Substitutions in a minibinder against bacterial HypA

The histidine that follows the opening methionine of HypA helps this bacterial metallochaperone hold nickel for hydrogenase maturation. HypA is the target here, and the binder is a 92-residue miniprotein. Nothing has been tested in the laboratory, so all structures and effects on binding are computed predictions.

Target sequence: MHELSIAHEIVETVRRYLPTGETKPVKRVSLRVGALNRLTPDSLRFCFEAASRGTVVEGAKLDIEETSGDEIRVVEFDLDDRSFP

Starting binder: QLKKISKNRYILEHEFNVKEIFERLLKKHAKNNKALDDFLSAAEDIKKEYGDDKKKLEEEASKEAKKYIKKLGGSILLILILIEYIFFLVQQ

A model of the two together, with the target as the first chain:
């Protein structure tokens, strides 16, 4: 199932771009997905939850904006506030 | 490129391509880069030739993948990634 492979890449990408020494968990990941990829948003969210387990991304919400075309893009991510771990 | 825009918020703007994702996974697990490149080129040619016939495309891509399994290392994980890649190729 290619949603799981894509979900793993999303998790890995966010992990790679996290600043060195960052200990705050990831709260939210914003994703833009083109309709031509024929991905099911609910399936991708399920796979993202599975792929994130055991990582600093675990528990993050995956916000998906569907667009036309064929892009898959991580737009931004938010870290959790230290006041609310 | 990563930009920090507030205390806890980052703009990343990282675009994926599903083809590139599979190529990266295959390169990570394959033991022979030349053989992998040869297979990927052959798979692209098969897609061009049989793209309108999903059953034939799957058959020919699977036959081609079998030719390269030994050279690529033949691990269970690699074989699973190849199977997923072939399904992606058929669904395009």
């Amino acid at each position: 199932m290619h949603e799981l492979s894509i979900a793993h890449e999303i998790v890995e990408t966010v992990r790679r771009y996290l600043p060195t020494g960052e200990t705050k968990p990831v709260k939210r990941v914003s994703l833009r997905v083109g309709a031509l990829n024929r991905l099911t948003p609910d399936s991708l969210r399920f796979c993202f939850e599975a792929a994130s387990r055991g990582t600093v991304v675990e528990g993050a919400k995956l916000d998906i904006e569907e667009t036309s075309g064929d892009e898959i893009r991580v737009v931004e991510f938010d870290l959790d506030d230290r006041s609310f771990p | 490129q990563l930009k920090k825009i507030s205390k806890n918020r980052y703009i990343l703007e990282h675009e994926f391509n599903v083809k590139e994702i599979f190529e990266r996974l295959l390169k990570k697990h394959a033991k022979n880069n030349k053989a992998l490149d040869d297979f990927l080129s052959a798979a692209e040619d098969i897609k061009k030739e049989y793209g309108d016939d999903k059953k034939k495309l799957e058959e020919e891509a699977s036959k081609e993948a079998k030719k390269y399994i030994k050279k690529l290392g033949g691990s269970i994980l690699l074989i699973l990634i190849l199977i997923e890649y072939i399904f992606f190729l058929v669904q395009q």

At the start, binder residues 8 to 16 run alongside the target's strand from I72 to L79, joined to it by backbone hydrogen bonds. The binder's first helix meets the target's N-terminal helix. Each round modifies the best design so far and is compared with it. Substitutions always refer to the binder.

Round 1. L12→Y/V18→A changes a loop leucine lying against target Y17, V74 and F77, and a first-helix valine that grazes target N37 and I72. The pair is predicted to loosen binding. The complex cannot be modelled reliably, so new contacts are unknown. Tyrosine may be too bulky for the leucine's site, but the two effects are not separated.

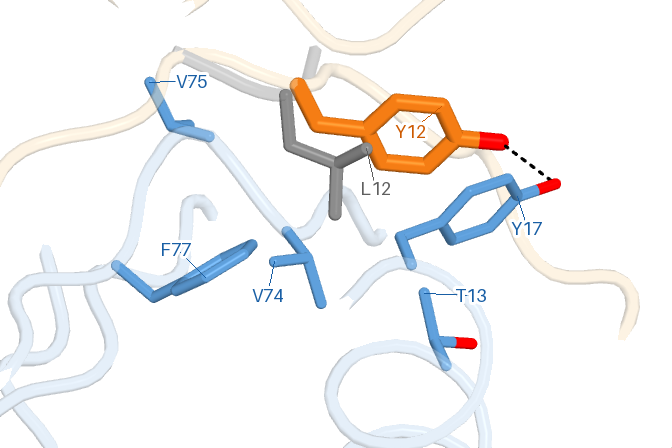
L12→Y beside target Y17, V74 and F77, with the old side chain gray, the new one orange and target residues blue. Each close-up shows one of several predicted models, with close polar atoms joined by dashes; the discussion ignores those that don't recur across predictions.

Round 2. N8→E/E13→Y/F22→N replaces a loop asparagine hydrogen-bonded to target K24, a loop glutamate salt-bridged to target R73, and a helical phenylalanine touching target H2. Predicted binding is reduced. No dependable placement emerges, and loss of the charge pair is only one possible cause.

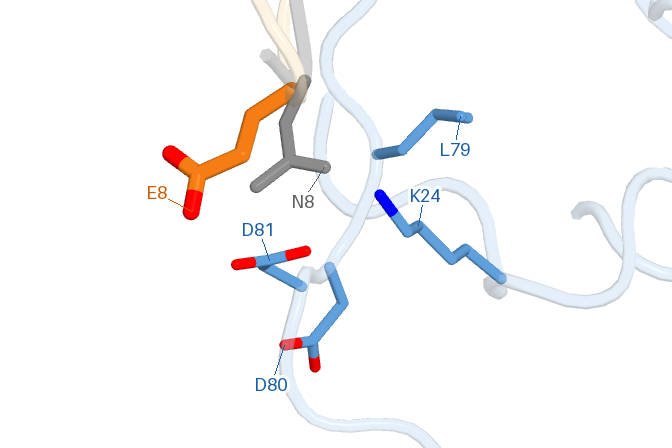
N8→E near target K24 and L79.

Round 3. K7→F/L12→M/E15→F alters three loop residues. K7 only brushes target K24 and D81, L12 occupies the patch by target Y17, and E15 pairs with target R73. The variant is computed to lower affinity. Its position on the target is uncertain, although phenylalanine clearly cannot supply the charge that complemented the arginine.

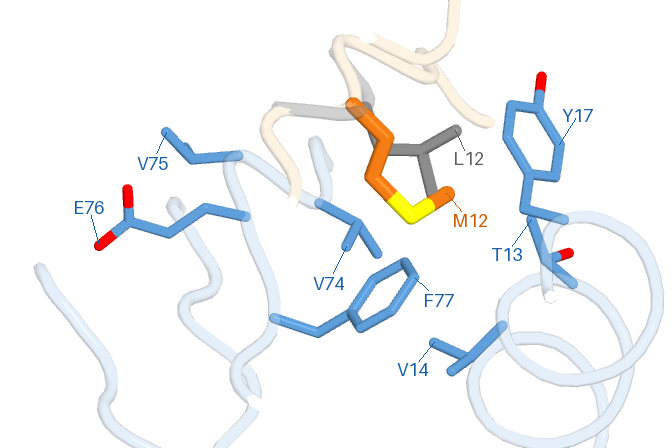
L12→M among target Y17, V74 and F77.

Round 4. E15→Q/F16→W/E84→L neutralizes that same glutamate, enlarges a loop phenylalanine touching target E9, I10, T13, I72 and V74, and replaces a fourth-helix glutamate at the fringe of target H2. The predicted result is a loss. Without a trustworthy model, crowding by tryptophan remains a guess.

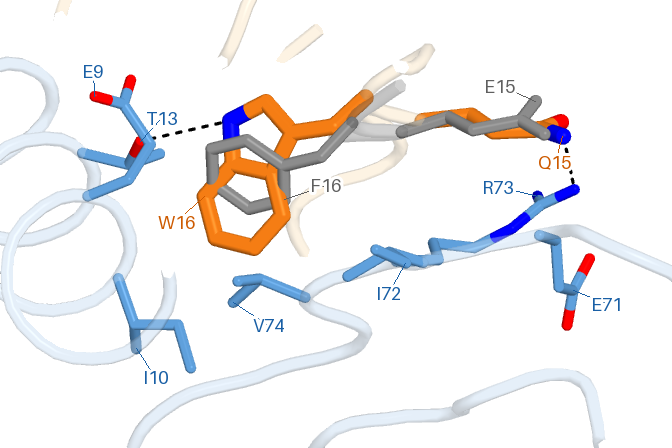
F16→W and E15→Q with target E9, I10, I72 and R73.

Round 5. E84→S alone shortens and neutralizes the glutamate that skims target H2. Under this substitution, expected affinity goes down. The binder again has no reliable placement. E84 appears to matter more than its faint starting contact would suggest.

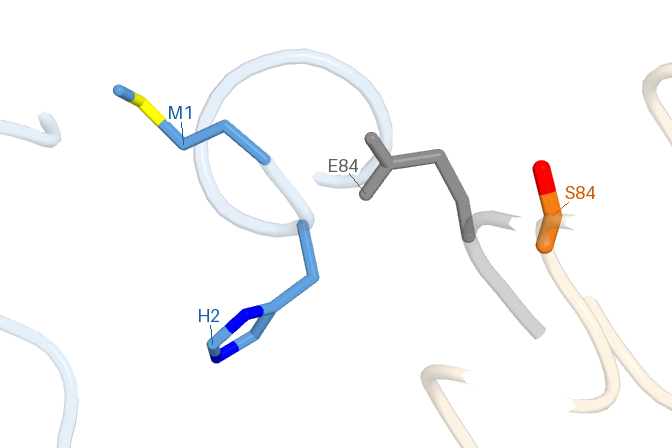
E84→S near target M1 and H2, with the variant overlaid on the earlier design's pose.

Round 6. I21→A/F22→M changes first-helix neighbors that touch target E9 and H2, respectively. With both introduced, the model predicts much tighter binding, and this becomes the best design so far. A21 contacts target S5 as well as E9, while M22 only grazes S5. Binder V18 now reaches target H2, and binder F16 gains target I6 while leaving T13 and V74. Less bulk may let the helices settle together, though neither substitution can be credited alone.

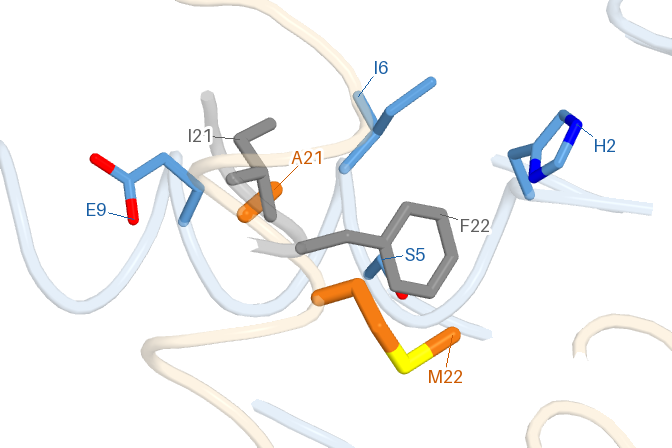
I21→A and F22→M facing target H2, S5, I6 and E9.

Round 7. L12→I/L77→F/E84→D alters the leucine by target Y17 and V74 and two fourth-helix residues. In the current design, L77 touches target L4 and A51, and E84 hydrogen-bonds to target S5 and the backbone of L4 and S5. Predicted binding weakens. I12 loses target V74, F77 shifts to target H8, and D84 bonds to target H2 and S5 but loses the backbone bonds. Aspartate may be too short to cap the exposed backbone NH groups at the start of the target helix.

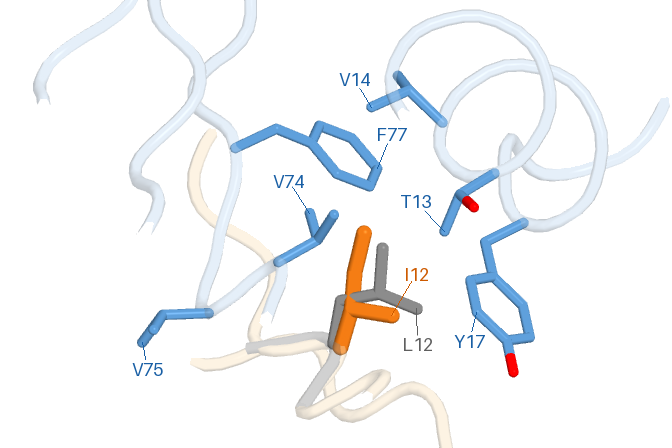
L12→I with target T13, Y17, V74 and F77.

Round 8. R9→F/H14→W/I81→Y puts large aromatics in place of a strand arginine paired with target E76 and D78, a loop histidine against target T13, and a fourth-helix isoleucine against target L4. The variant is predicted to reduce affinity sharply. W14 adds target Y17 and Y81 hydrogen-bonds to target H8, but F9 cannot form salt bridges. Binder A21 and L25 also lose target S5 and L4, respectively. These losses plausibly outweigh the additions.

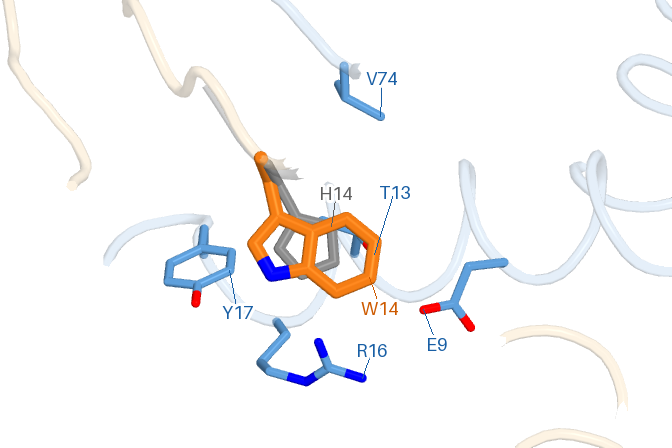
H14→W beside target T13 and Y17.

Round 9. F16→I shrinks the loop residue that touches target I6, E9 and I72. The computed verdict is a gain, and the substitution is kept. I16 gives up target I6, picks up V74 and preserves the backbone bond to I72. A compact, β-branched side chain probably suits this gap between the target's helix and strand, and it favors an extended backbone.

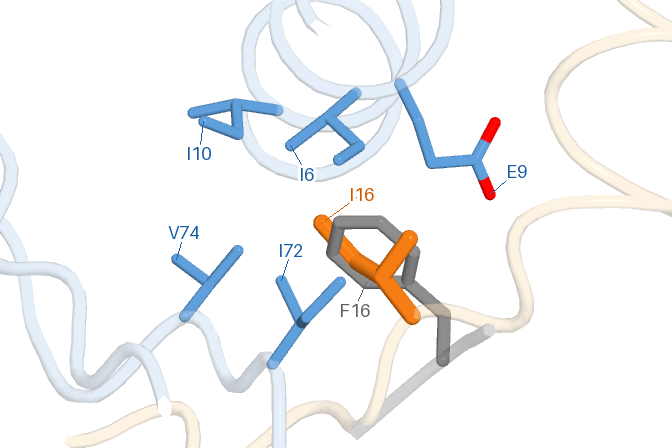
F16→I among target I6, E9, I72 and V74.

Round 10. E15→D/I16→F/L77→V shortens the partner of target R73, restores the ring beside target I72 and V74, and trims a leucine touching target L4. Modelled affinity falls steeply. D15 keeps the salt bridge but lies near the like charge of target E71, and V77 trades target L4 for A50. F16 touches more of the target than isoleucine does, yet round 9 suggests that the reversal contributes to the loss.

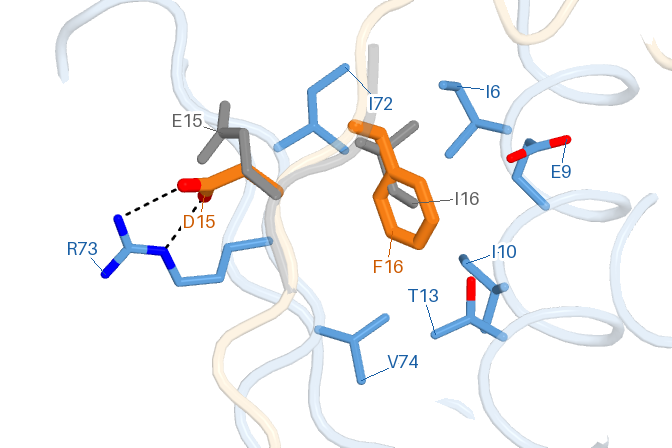
I16→F and E15→D with target I10, T13, I72 and R73.

Round 11. E13→Q/I76→Y neutralizes a glutamate now salt-bridged to target R32 and R73, and enlarges a fourth-helix residue marginally near target F46, A50 and R53. Looser binding is predicted. Q13 still touches R73 but loses the salt bridges and its backbone bond to target V75, while Y76 finds no lasting partner. The missing charge is a likely contributor.

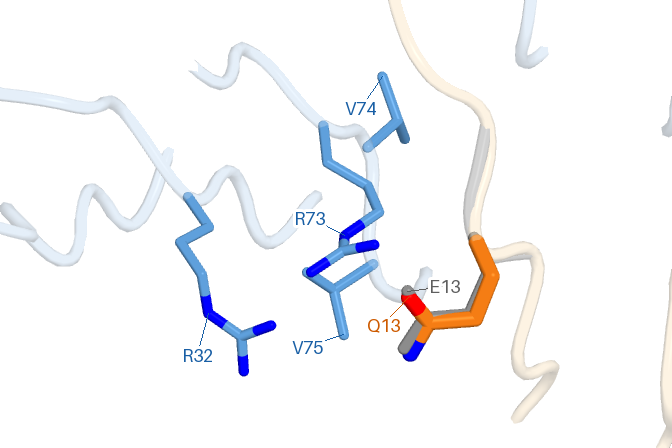
E13→Q near target R32, R73 and V75.

Round 12. H14→V/I16→L/V18→I changes residues resting on target T13, on I72 and V74, and on H2 and I6, respectively. Expected binding declines. Each replacement adds a target neighbor: Y17 for V14, I10 for L16 and I72 for I18. However, binder L25 loses target L4, and binder H29 loses its hydrogen bond to target H8. Local gains may come at the expense of the fit farther along the helix.

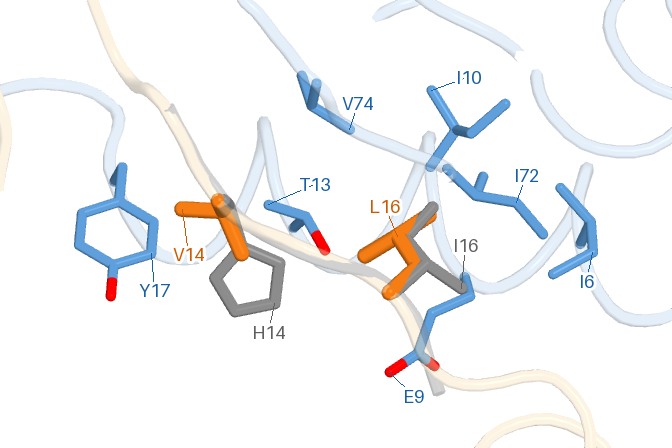
I16→L and H14→V with target I10, T13, Y17 and I72.

Round 13. L77→E/F87→Y makes two fourth-helix residues more polar, one touching target L4 and the other target M1. The variant is computed to lower affinity substantially. E77 has no stable target contact, Y87 only brushes target H2, and binder K28 loses its salt bridge to target E12. A carboxylate is probably ill suited to the nonpolar surface around L4.

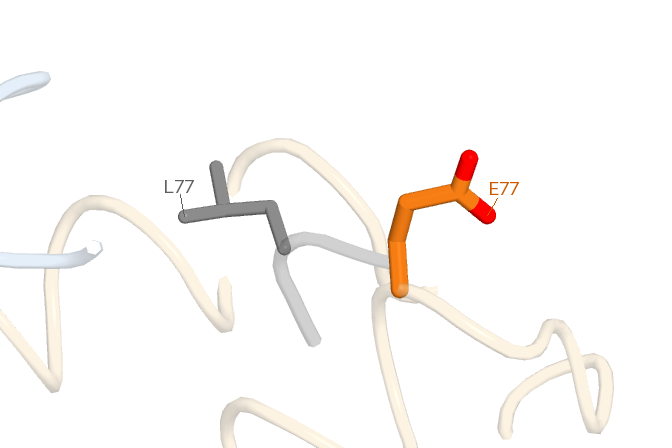
L77→E with the old binder overlaid on the new pose and no target residue close enough to draw.

Round 14. L25→F/I76→P replaces a first-helix leucine spanning target L4, S5 and H8, and the peripheral isoleucine near target F46. The prediction is a large loss. F25 retains only H8, P76 has no persistent contact, and binder A21 loses target S5. The ring may push the helices apart, and proline may distort the binder's fourth helix.

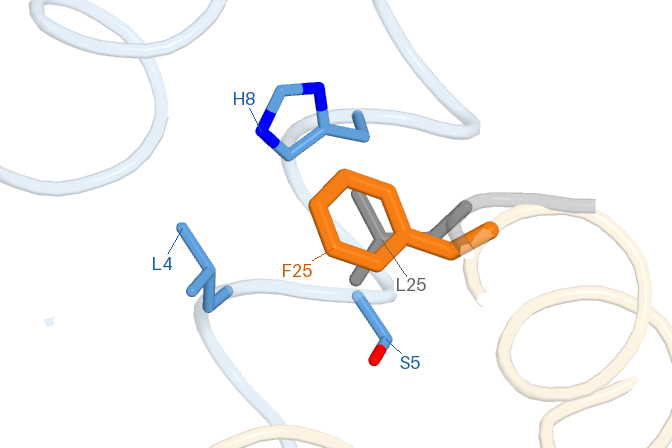
L25→F facing target L4, S5 and H8.

Round 15. L77→F alone enlarges the residue against target L4. Predicted affinity holds about steady, and leucine is retained. The new ring keeps L4 and adds target H8 and A51 without evident benefit. This tolerance suggests that the loss in round 7 owes more to L12→I or E84→D, although the background design differs.

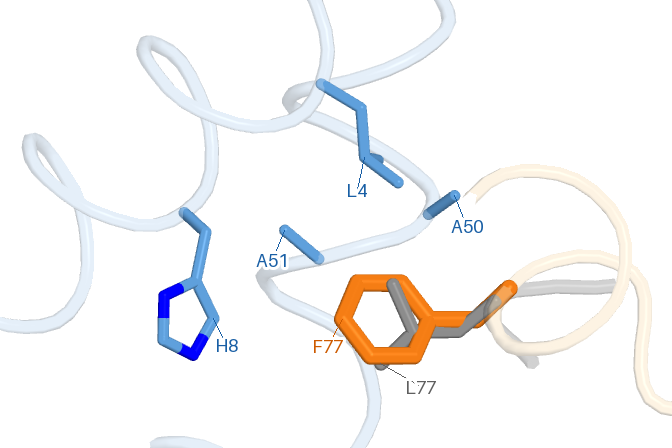
L77→F with target L4, H8 and A51.

Round 16. F87→Y adds a hydroxyl to the ring touching target M1. The model predicts weaker binding. Y87 still meets M1, but binder A21, L25 and H29 lose interactions with target S5, L4 and H8, respectively. The local contacts do not explain this wider shift. The larger drop in round 13 suggests that L77→E carries its own cost.

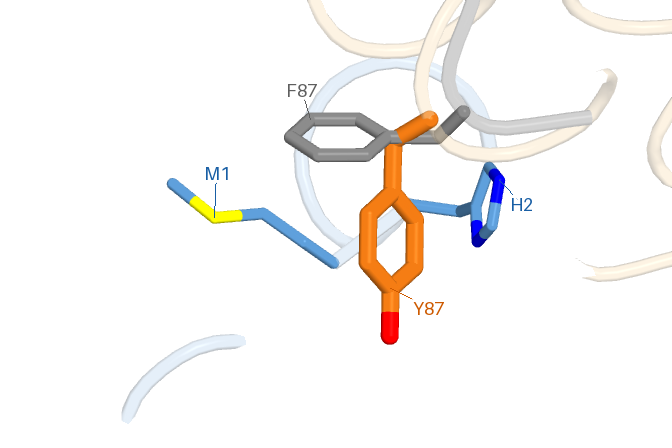
F87→Y near target M1 and H2, with the old binder overlaid on the new pose.

Round 17. R9→H/K28→R changes the arginine paired with target E76 and D78, and a first-helix lysine paired with target E12. Computed binding is reduced. R28 of the binder keeps the salt bridge to E12, whereas H9 offers only hydrogen bonds to its acidic partners. As in round 8, losing the positive charge at position 9 may be costly.

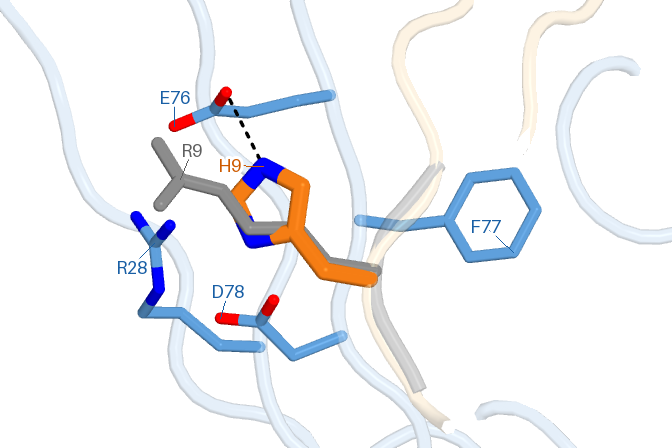
R9→H near target R28, E76 and D78.

Round 18. K19→E/E84→N reverses the charge of a first-helix residue with no lasting target contact and replaces the glutamate that caps the target helix. The variant is expected to reduce affinity. E19 remains unengaged, while N84 merely touches target L4 and loses the hydrogen bonds. Together with round 5, this points to a need for glutamate's reach and charge.

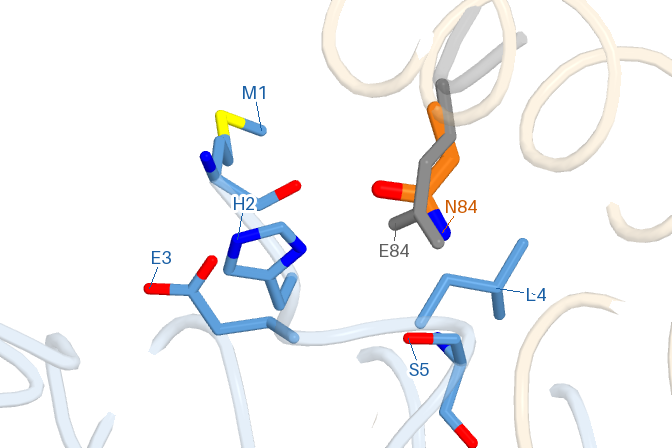
E84→N beside target H2, L4 and S5.

Round 19. I11→E/V18→I/L25→M changes a strand residue that skims target V75 and E76, the valine against target H2 and I6, and the leucine across target L4, S5 and H8. The predicted verdict is a gain, and all three are kept. I18 adds target I72, and M25 preserves the leucine's contacts. E11 sits near the like charge of target E76, while binder L12 gains target V75 and E76 and binder E13 loses its backbone bonds to the target. Flexible methionine may ease the helix fit, but no substitution is isolated, and V18→I also appears in the weaker variant of round 12.

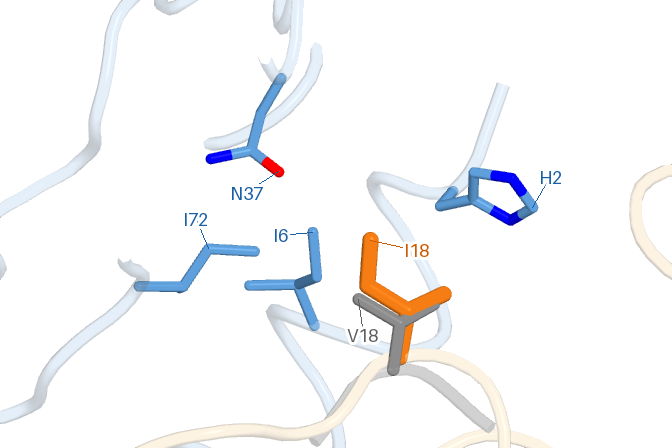
V18→I among target H2, I6, N37 and I72.

The best design overall is that of round 19, which carries I11→E/F16→I/V18→I/I21→A/F22→M/L25→M relative to the start. Its interface is modelled with confidence, and its predicted binding is far better than that of the starting binder.

Final binder: QLKKISKNRYELEHEINIKEAMERMLKKHAKNNKALDDFLSAAEDIKKEYGDDKKKLEEEASKEAKKYIKKLGGSILLILILIEYIFFLVQQ

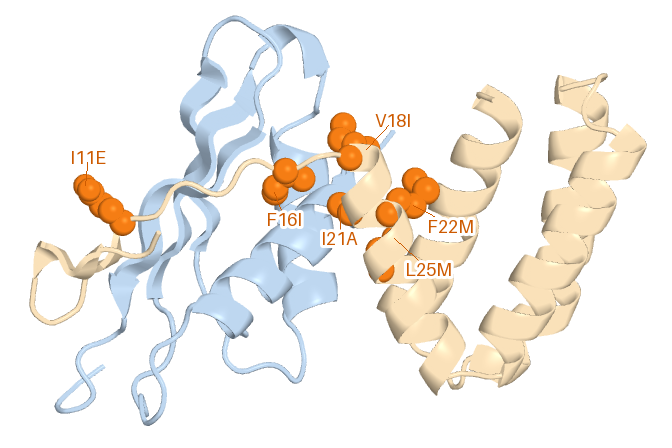
The whole final complex, with the target pale blue, the binder pale orange and side chains that differ from the start as orange spheres.

The predictions favor a binder that grips both the target's strand and its N-terminal helix. Along the strand, binder positions 8, 10, 12, 14 and 16 supply backbone hydrogen bonds. The favored side chains are leucine at 12, against target Y17 and F77, and isoleucine rather than phenylalanine at 16. Arginine at 9 complements target E76 and D78, and glutamates at 13 and 15 complement target R73, although these charges were changed only alongside other substitutions.

Against the target helix, the favored combination is alanine at binder position 21 with isoleucine at 18 and methionines at 22 and 25. Binder position 77 suits leucine or phenylalanine beside target L4, position 84 needs glutamate to cap the helix, and position 87 prefers phenylalanine to tyrosine at target M1. The predictions argue against shortening or neutralizing binder E84, removing salt bridges, placing charge at 77 or proline at 76, and adding bulk simply to touch more of the target.